Researcher: The target is an acylphosphatase from Lactobacillaceae: MLNYLILVSGRVQGVGFRYFTWQLAKDAGLMGTVRNLDDGRVEIVAQGPAKALRQFLFSIKAGPSPYAKVTKVQVKEQNLADFSSFEITN

The starting minibinder is: MTYEEFLKMTAEEKAEALKKGIDPFAKEYERTLEEAKKSGKLDSEEYEEMAKRIKSLKKAAKEMPDDFL

Computed backbone of the complex, before any changes:
């Protein structure tokens, strides 16, 4: 079980990015959150098995929606948190 | 459609554009997975798992409510 803070830059707001990220996370069995940041980035907190997280990151880097364009992905490992779901928080 | 055109749309129009764009997107996503498998970035098990998620993404696009954008 790992927890990643993922910061996604590019054309990632207003293009359904959070919705498709949420669906991908649920399909992968990941817990956490996704939200838009005021600076135009998307923040994802994703917790789950290392293999599921690696596959999820690949999908995020590729752009999980038709009009998204991901230009940078920053990943930092965090301590495990107590999540019961994967939610869009704003 | 261009990104600028997409941004000018209402929420309902954006949801419809995403629904229309999902089939070409899914095809390109699958090519990306195939290339990653060929280059060794994904193994066969990872490829199969991620390829199954393409079907789920297509379903999610068709079911997207207007207020989720």
């Amino acid at each position: 079980m790992l927890n990643y803070l993922i910061l996604v830059s590019g054309r990632v707001q207003g293009v359904g990015f959070r919705y498709f990220t949420w669906q991908l996370a649920k399909d992968a069995g990941l817990m956490g959150t996704v939200r838009n940041l005021d600076d135009g980035r998307v923040e994802i907190v994703a917790q789950g098995p290392a293999k599921a997280l690696r596959q999820f990151l690949f999908s995020i880097k590729a752009g999980p929606s038709p009009y998204a364009k991901v230009t940078k992905v920053q990943v930092k490992e965090q301590n495990l948190a107590d999540f019961s779901s994967f939610e869009i928080t704003n | 459609m261009t990104y600028e055109e997409f941004l000018k749309m209402t929420a309902e129009e954006k949801a419809e554009a995403l629904k229309k764009g999902i089939d070409p997107f899914a095809k390109e996503y699958e090519r990306t997975l195939e290339e990653a498998k060929k280059s060794g970035k994904l193994d066969s098990e990872e490829y199969e798992e991620m390829a199954k998620r393409i079907k789920s993404l297509k379903k999610a696009a068709k079911e997207m409510p207007d207020d989720f954008l």

Where does it sit?

Modeller: It covers the target's loops around Val15 and Pro66, and the helices carrying Tyr19, Phe20 and Phe58. All structures and binding changes here are computed, not measured.

Researcher: Take binder leucine 69 to valine. Its backbone hydrogen-bonds to target Arg18.

Modeller: The mutant ranks about the same and is not kept. Valine only grazes target Gly14 to Gly16 and Arg18, suggesting that bond matters little.

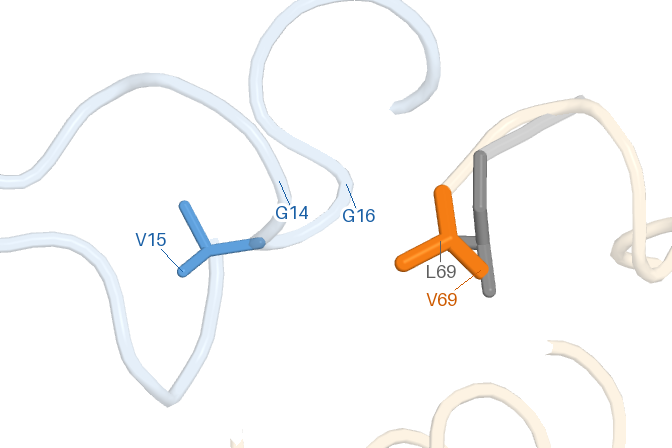
Leucine 69 to valine is shown by target Gly14 to Gly16, with the old side chain gray, the new orange and the target blue. Here and below, any dashes link polar atoms that lie close in one sampled model; the text goes by what most predictions agree on, which may be fewer bonds.

Researcher: What about glutamate 46 to tryptophan with proline 65 to valine? The glutamate touches target Lys51 and salt-bridges Arg54; the proline rests on Tyr19.

Modeller: Predicted affinity is far lower, with no reliable placement of the binder. Losing either the charge pairing or proline's rigidity could be responsible.

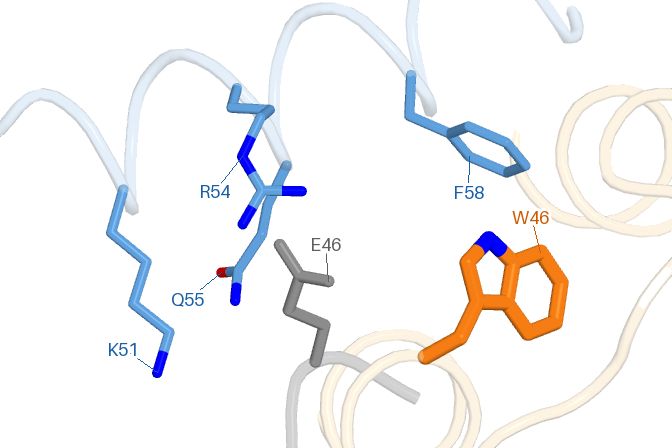
Glutamate 46 to tryptophan is overlaid on the earlier pose, near target Lys51 and Arg54.

Researcher: And leucine 57 to valine with proline 65 to phenylalanine? The leucine lies against target Phe20 and Leu24, the proline against Tyr19.

Modeller: This ranks far lower, and its pose is uncertain. Valine may be too short, or the proline may be missed.

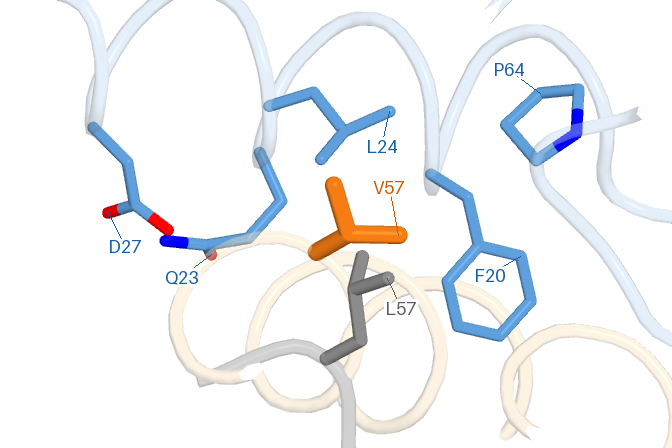
Leucine 57 to valine is overlaid on the earlier pose, near target Phe20 and Leu24.

Researcher: Consider alanine 17 to isoleucine, methionine 50 to histidine and methionine 64 to histidine. Respectively, they graze target Tyr67, cover Gln55 and Phe58, and touch Tyr19.

Modeller: The combination is computed to be strongly unfavorable. No dependable pose emerges; histidine may be too polar for those aromatic patches, but no swap is isolated.

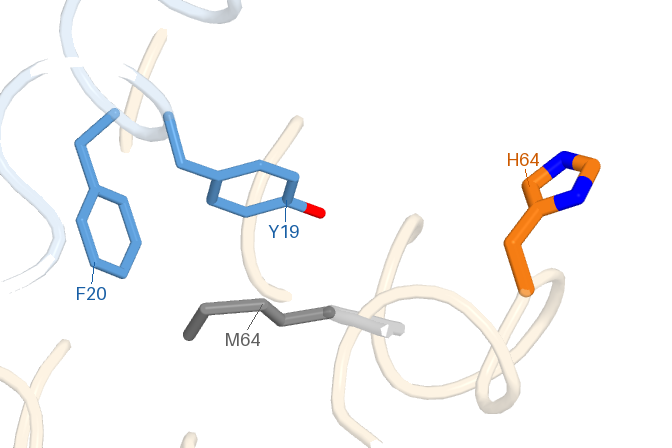
Methionine 64 to histidine is overlaid on the earlier pose, near target Tyr19 and Phe20.

Researcher: Binder Tyr3 leans on target Arg11. What of tyrosine 3 to tryptophan?

Modeller: Predicted affinity is essentially unchanged, so tyrosine stays. Tryptophan touches target Arg11 and also Val15; either ring probably serves against arginine's flat, charged end.

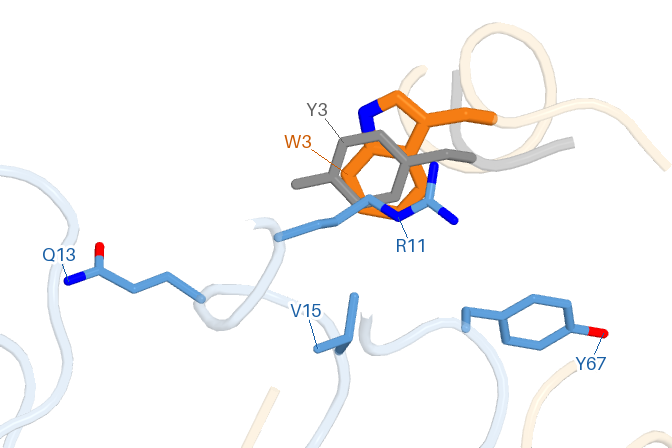
Tyrosine 3 to tryptophan appears beside target Arg11 and Val15.

Researcher: Alanine 17 to serine with glutamate 49 to proline? The alanine skims target Tyr67, and the glutamate hydrogen-bonds to Gln55.

Modeller: That is predicted to bind worse, without a trustworthy pose. Proline plausibly disrupts the binder's third helix, though serine could contribute.

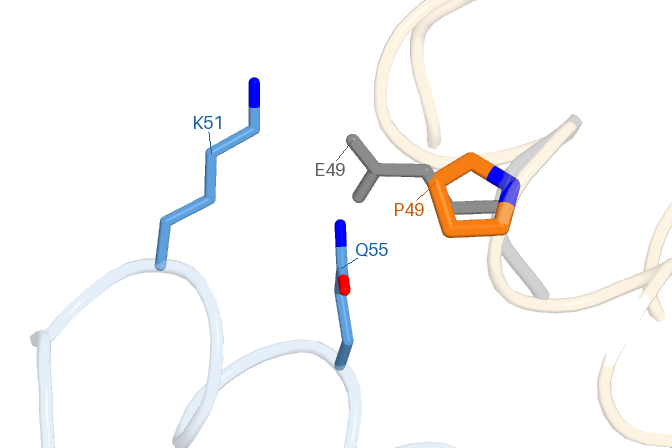
Glutamate 49 to proline appears beside target Lys51 and Gln55.

Researcher: How about glycine 21 to alanine with phenylalanine 68 to glutamate? The glycine hardly reaches target Pro66 and Tyr67; the phenylalanine contacts Tyr19 and Ile88.

Modeller: It ranks higher and becomes the working design. Alanine sits against target Pro66 and Tyr67, while glutamate just brushes Arg18. The added methyl may fill a gap and steady the helix, but the swaps cannot be separated.

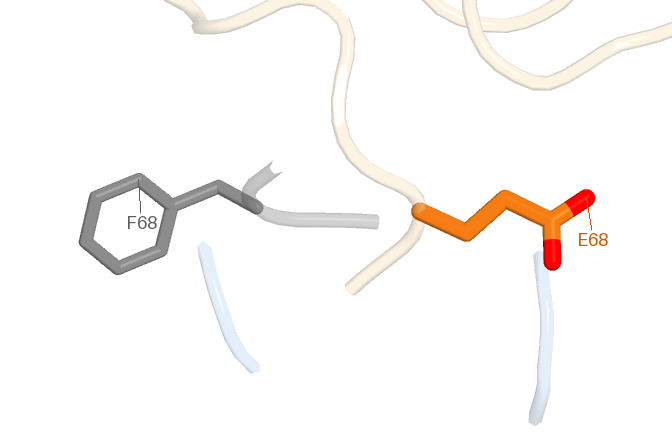
Phenylalanine 68 to glutamate is shown with the old binder overlaid on the new pose.

Researcher: Binder Glu45 salt-bridges target Lys51. What does glutamate 45 to asparagine do?

Modeller: The ranking hardly moves, and glutamate stays. Asparagine makes no lasting contact, so that bridge seems dispensable.

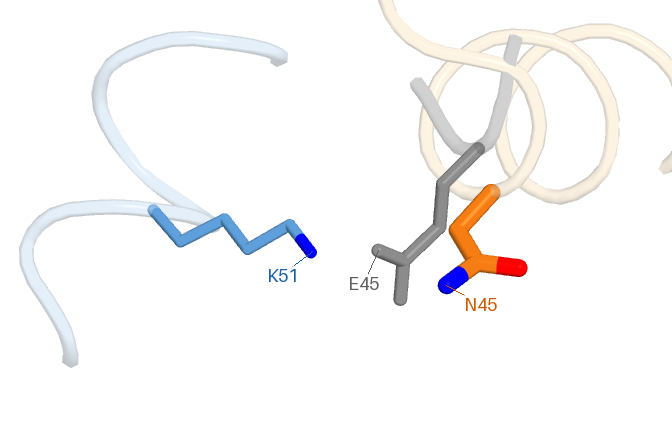
Glutamate 45 to asparagine appears beside target Lys51.

Researcher: Take methionine 1 to tyrosine, alanine 60 to serine and methionine 64 to proline. The methionines touch target Tyr67 and Tyr19 respectively. The alanine nestles among Tyr19, Phe20 and Gln23, its backbone hydrogen-bonding to Tyr19.

Modeller: Predicted binding is far worse, and the placement is unresolved. Serine's hydroxyl may suit that snug spot poorly, or proline may distort the binder's tail.

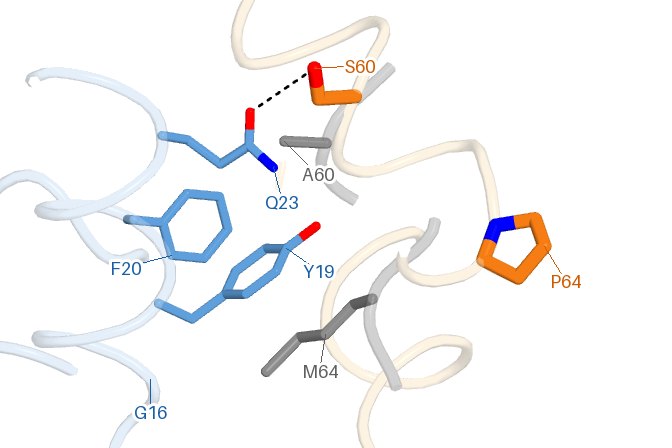
Alanine 60 to serine and methionine 64 to proline appear near target Tyr19, Phe20 and Gln23.

Researcher: And phenylalanine 6 to tyrosine with leucine 69 to valine? The phenylalanine contacts target Val15 and Tyr67. The leucine now touches Tyr19 and Ile88 and bonds backbone to backbone with Gly16.

Modeller: Predicted affinity is higher, and both carry forward. Tyrosine keeps the packing and hydrogen-bonds to the backbone of target Gly14, which valine also touches. Valine alone was neutral earlier, so the hydroxyl is the likelier cause.

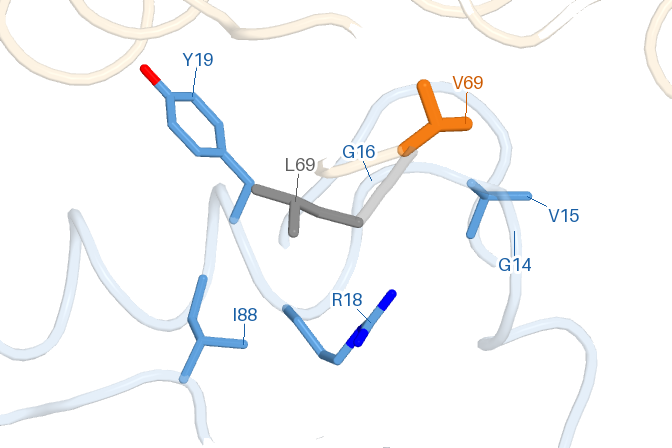
Leucine 69 to valine appears near target Gly14, Gly16 and Tyr19.

Researcher: Binder Phe25 lies along target Gly63 to Pro66. What of phenylalanine 25 to glutamine?

Modeller: It ranks far lower. Glutamine hydrogen-bonds to the backbone of target Gly63 and Ser65 but packs only against Pro66, and binder Glu49 loses its polar contacts. The new bonds apparently cannot replace a ring.

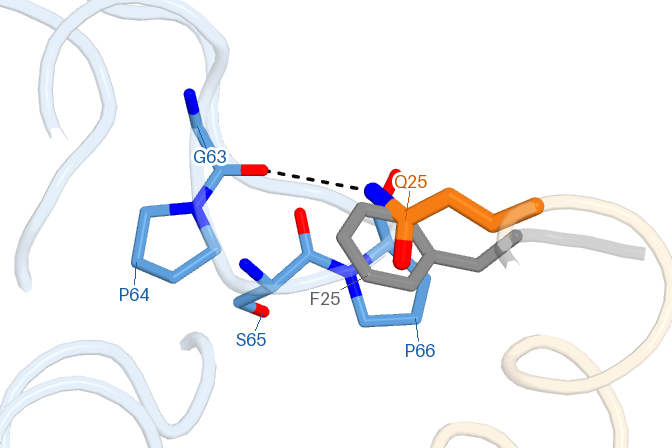
Phenylalanine 25 to glutamine appears along target Gly63 to Pro66.

Researcher: Methionine 50 to leucine, where the binder meets target Gln55 and Phe58?

Modeller: The swap is computed to be neutral and is left behind. Leucine keeps both contacts, so either hydrophobic chain seems adequate. Nearby, added packing may offset lost polar bonds.

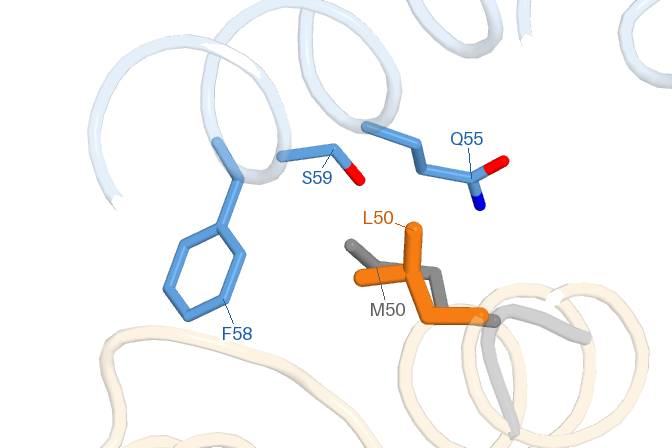
Methionine 50 to leucine appears beside target Gln55 and Phe58.

Researcher: What about alanine 17 to valine with phenylalanine 25 to isoleucine? The alanine grazes target Tyr67; the phenylalanine spans Gly63 to Pro66.

Modeller: Predicted affinity is much lower. Valine reaches target Tyr67, but isoleucine holds only Pro66, and binder Ala21 loses target Tyr67. A branched chain probably covers this loop poorly, although valine may share the blame.

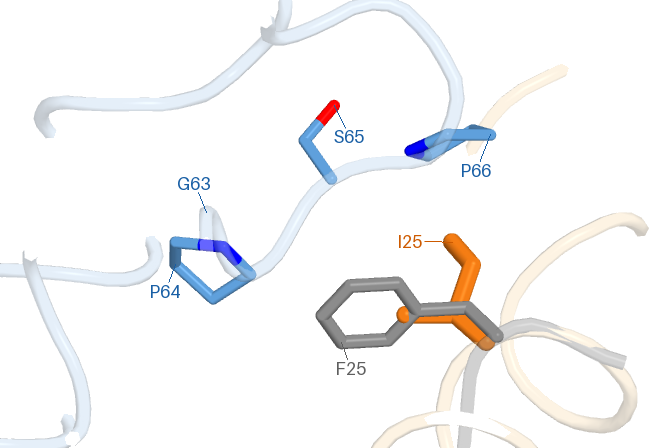
Phenylalanine 25 to isoleucine appears along target Gly63 to Pro66.

Researcher: Leucine 18 to isoleucine? In the binder's second helix, it touches target Val15, Pro66 and Tyr67.

Modeller: This mutant is predicted to bind better and becomes the working design. Isoleucine keeps those contacts and adds target Phe20, while binder Ala17 settles against target Tyr67. Its branching likely fits this hydrophobic patch more closely.

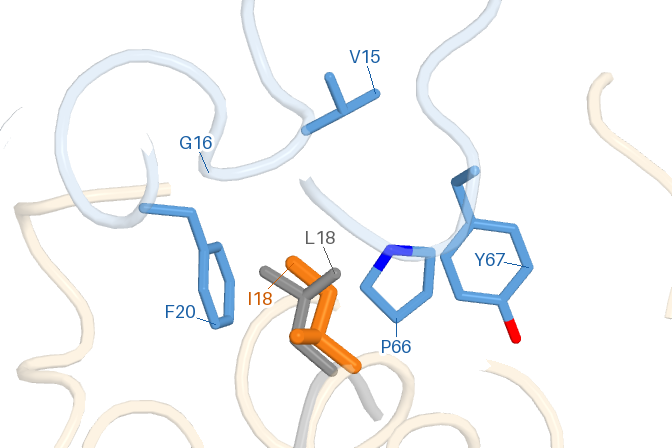
Leucine 18 to isoleucine appears among target Val15, Phe20, Pro66 and Tyr67.

Researcher: Consider alanine 21 to isoleucine with proline 65 to alanine. The old alanine contacts target Pro66 and Tyr67, the proline Tyr19.

Modeller: The pair ranks far lower, with no credible pose. Isoleucine may crowd the target loop, or removing proline may loosen the binder's tail.

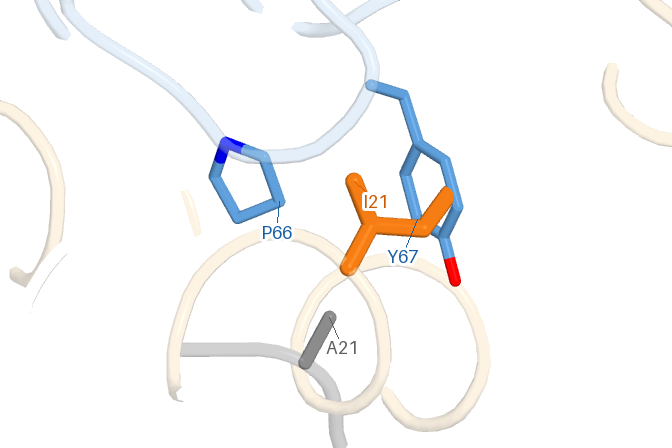
Alanine 21 to isoleucine is overlaid on the earlier pose, near target Pro66 and Tyr67.

Researcher: Binder Val69 touches target Gly14. How does valine 69 to tyrosine fare?

Modeller: It is computed to be highly unfavorable. Tyrosine meets target Gly16, Tyr19 and Ile88, while binder Glu68 loses target Tyr19. Leucine made similar contacts, so these hardly explain the drop.

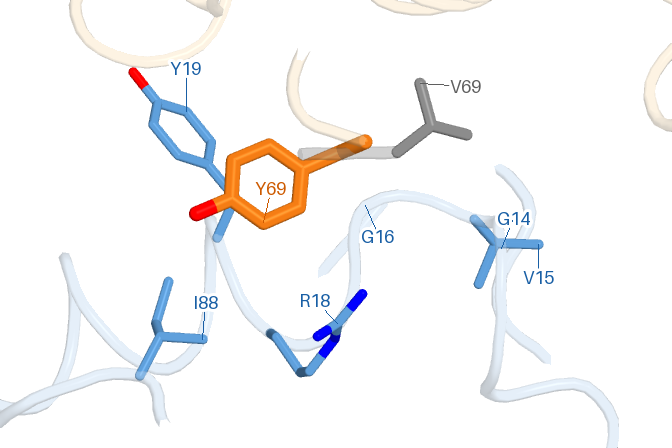
Valine 69 to tyrosine appears near target Gly16, Tyr19 and Ile88.

Researcher: Tyrosine 3 to lysine with methionine 64 to valine? They rest on target Arg11 and Tyr19 respectively.

Modeller: That ranks lower. Valine contacts target Tyr19 and Phe20, and lysine puts a positive charge beside Arg11. Repulsion is plausible, but the binder's tail contacts also shift.

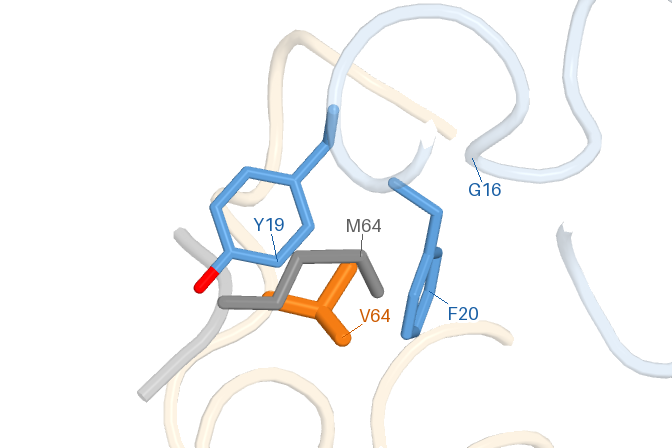
Methionine 64 to valine appears beside target Tyr19 and Phe20.

Researcher: And phenylalanine 25 to histidine? The phenylalanine currently covers target Pro64, Ser65 and Pro66.

Modeller: Predicted affinity is higher, so histidine is kept. It lies against target Ser65 and Pro66 and hydrogen-bonds to Gly63's backbone. Unlike glutamine or isoleucine, it offers both a flat ring and a donor, which probably suits this loop.

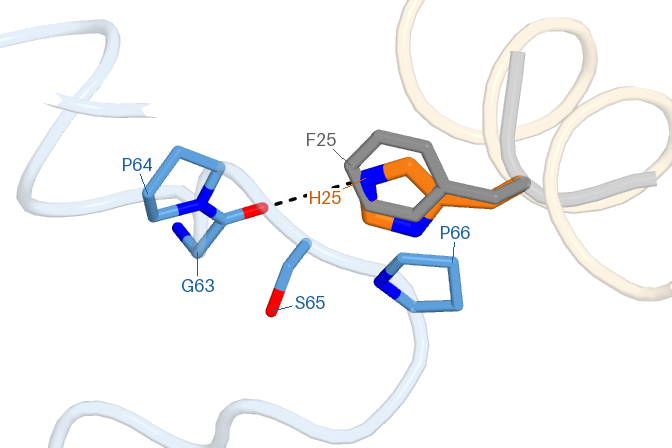
Phenylalanine 25 to histidine appears along target Gly63 to Pro66.

Researcher: What about lysine 41 to glutamate, leucine 57 to histidine and methionine 64 to leucine? The lysine has no stable contact, the leucine touches target Leu24, and the methionine Tyr19.

Modeller: Together they rank higher and are kept. Glutamate touches target Phe58 and makes a backbone hydrogen bond to Arg54. Histidine contacts target Phe20, Leu24 and Pro64, bonding to Pro64's backbone, while leucine retains Tyr19. The added bonds may help, but no swap earns sole credit.

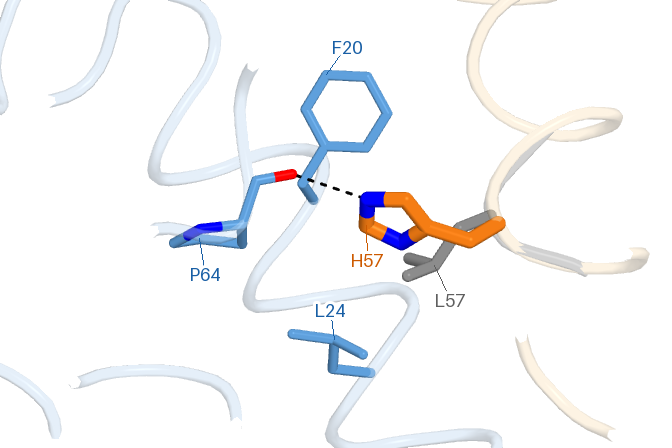
Leucine 57 to histidine appears among target Phe20, Leu24 and Pro64.

Researcher: Which design is best overall?

Modeller: That mutant, which ranks far above the start and has a confidently predicted interface: MTYEEYLKMTAEEKAEAIKKAIDPHAKEYERTLEEAKKSGELDSEEYEEMAKRIKSHKKAAKELPDDEV

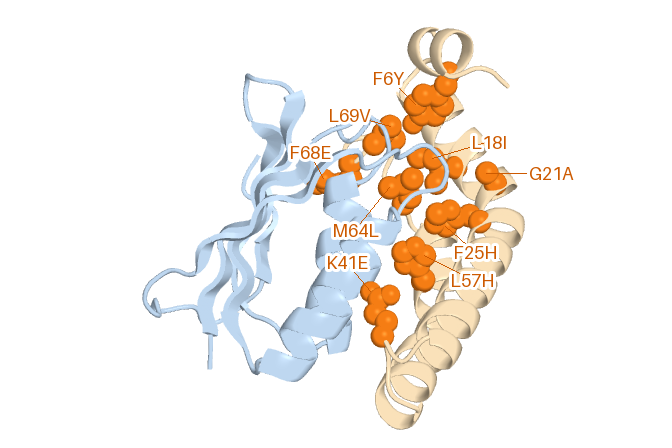
The final complex shows the target in pale blue, the binder in pale orange and changed side chains as orange spheres.

Researcher: What does this target want from a binder?

Modeller: The predictions favor close hydrophobic packing, with binder Ile18 and a small Ala21 against target Pro66 and Tyr67, and methionine or leucine at binder position 50 against target Phe58. They also favor rings that hydrogen-bond to the target's loop backbone: binder His25 and, less certainly, Tyr6 and His57.

They argue against losing the ring at binder position 25 or placing tyrosine at 69. On the weaker evidence of combined swaps, they favor keeping binder Ala60 and Pro65 on target Tyr19 and binder Glu46 by target Arg54, and avoiding proline within the third helix or positive charge beside target Arg11.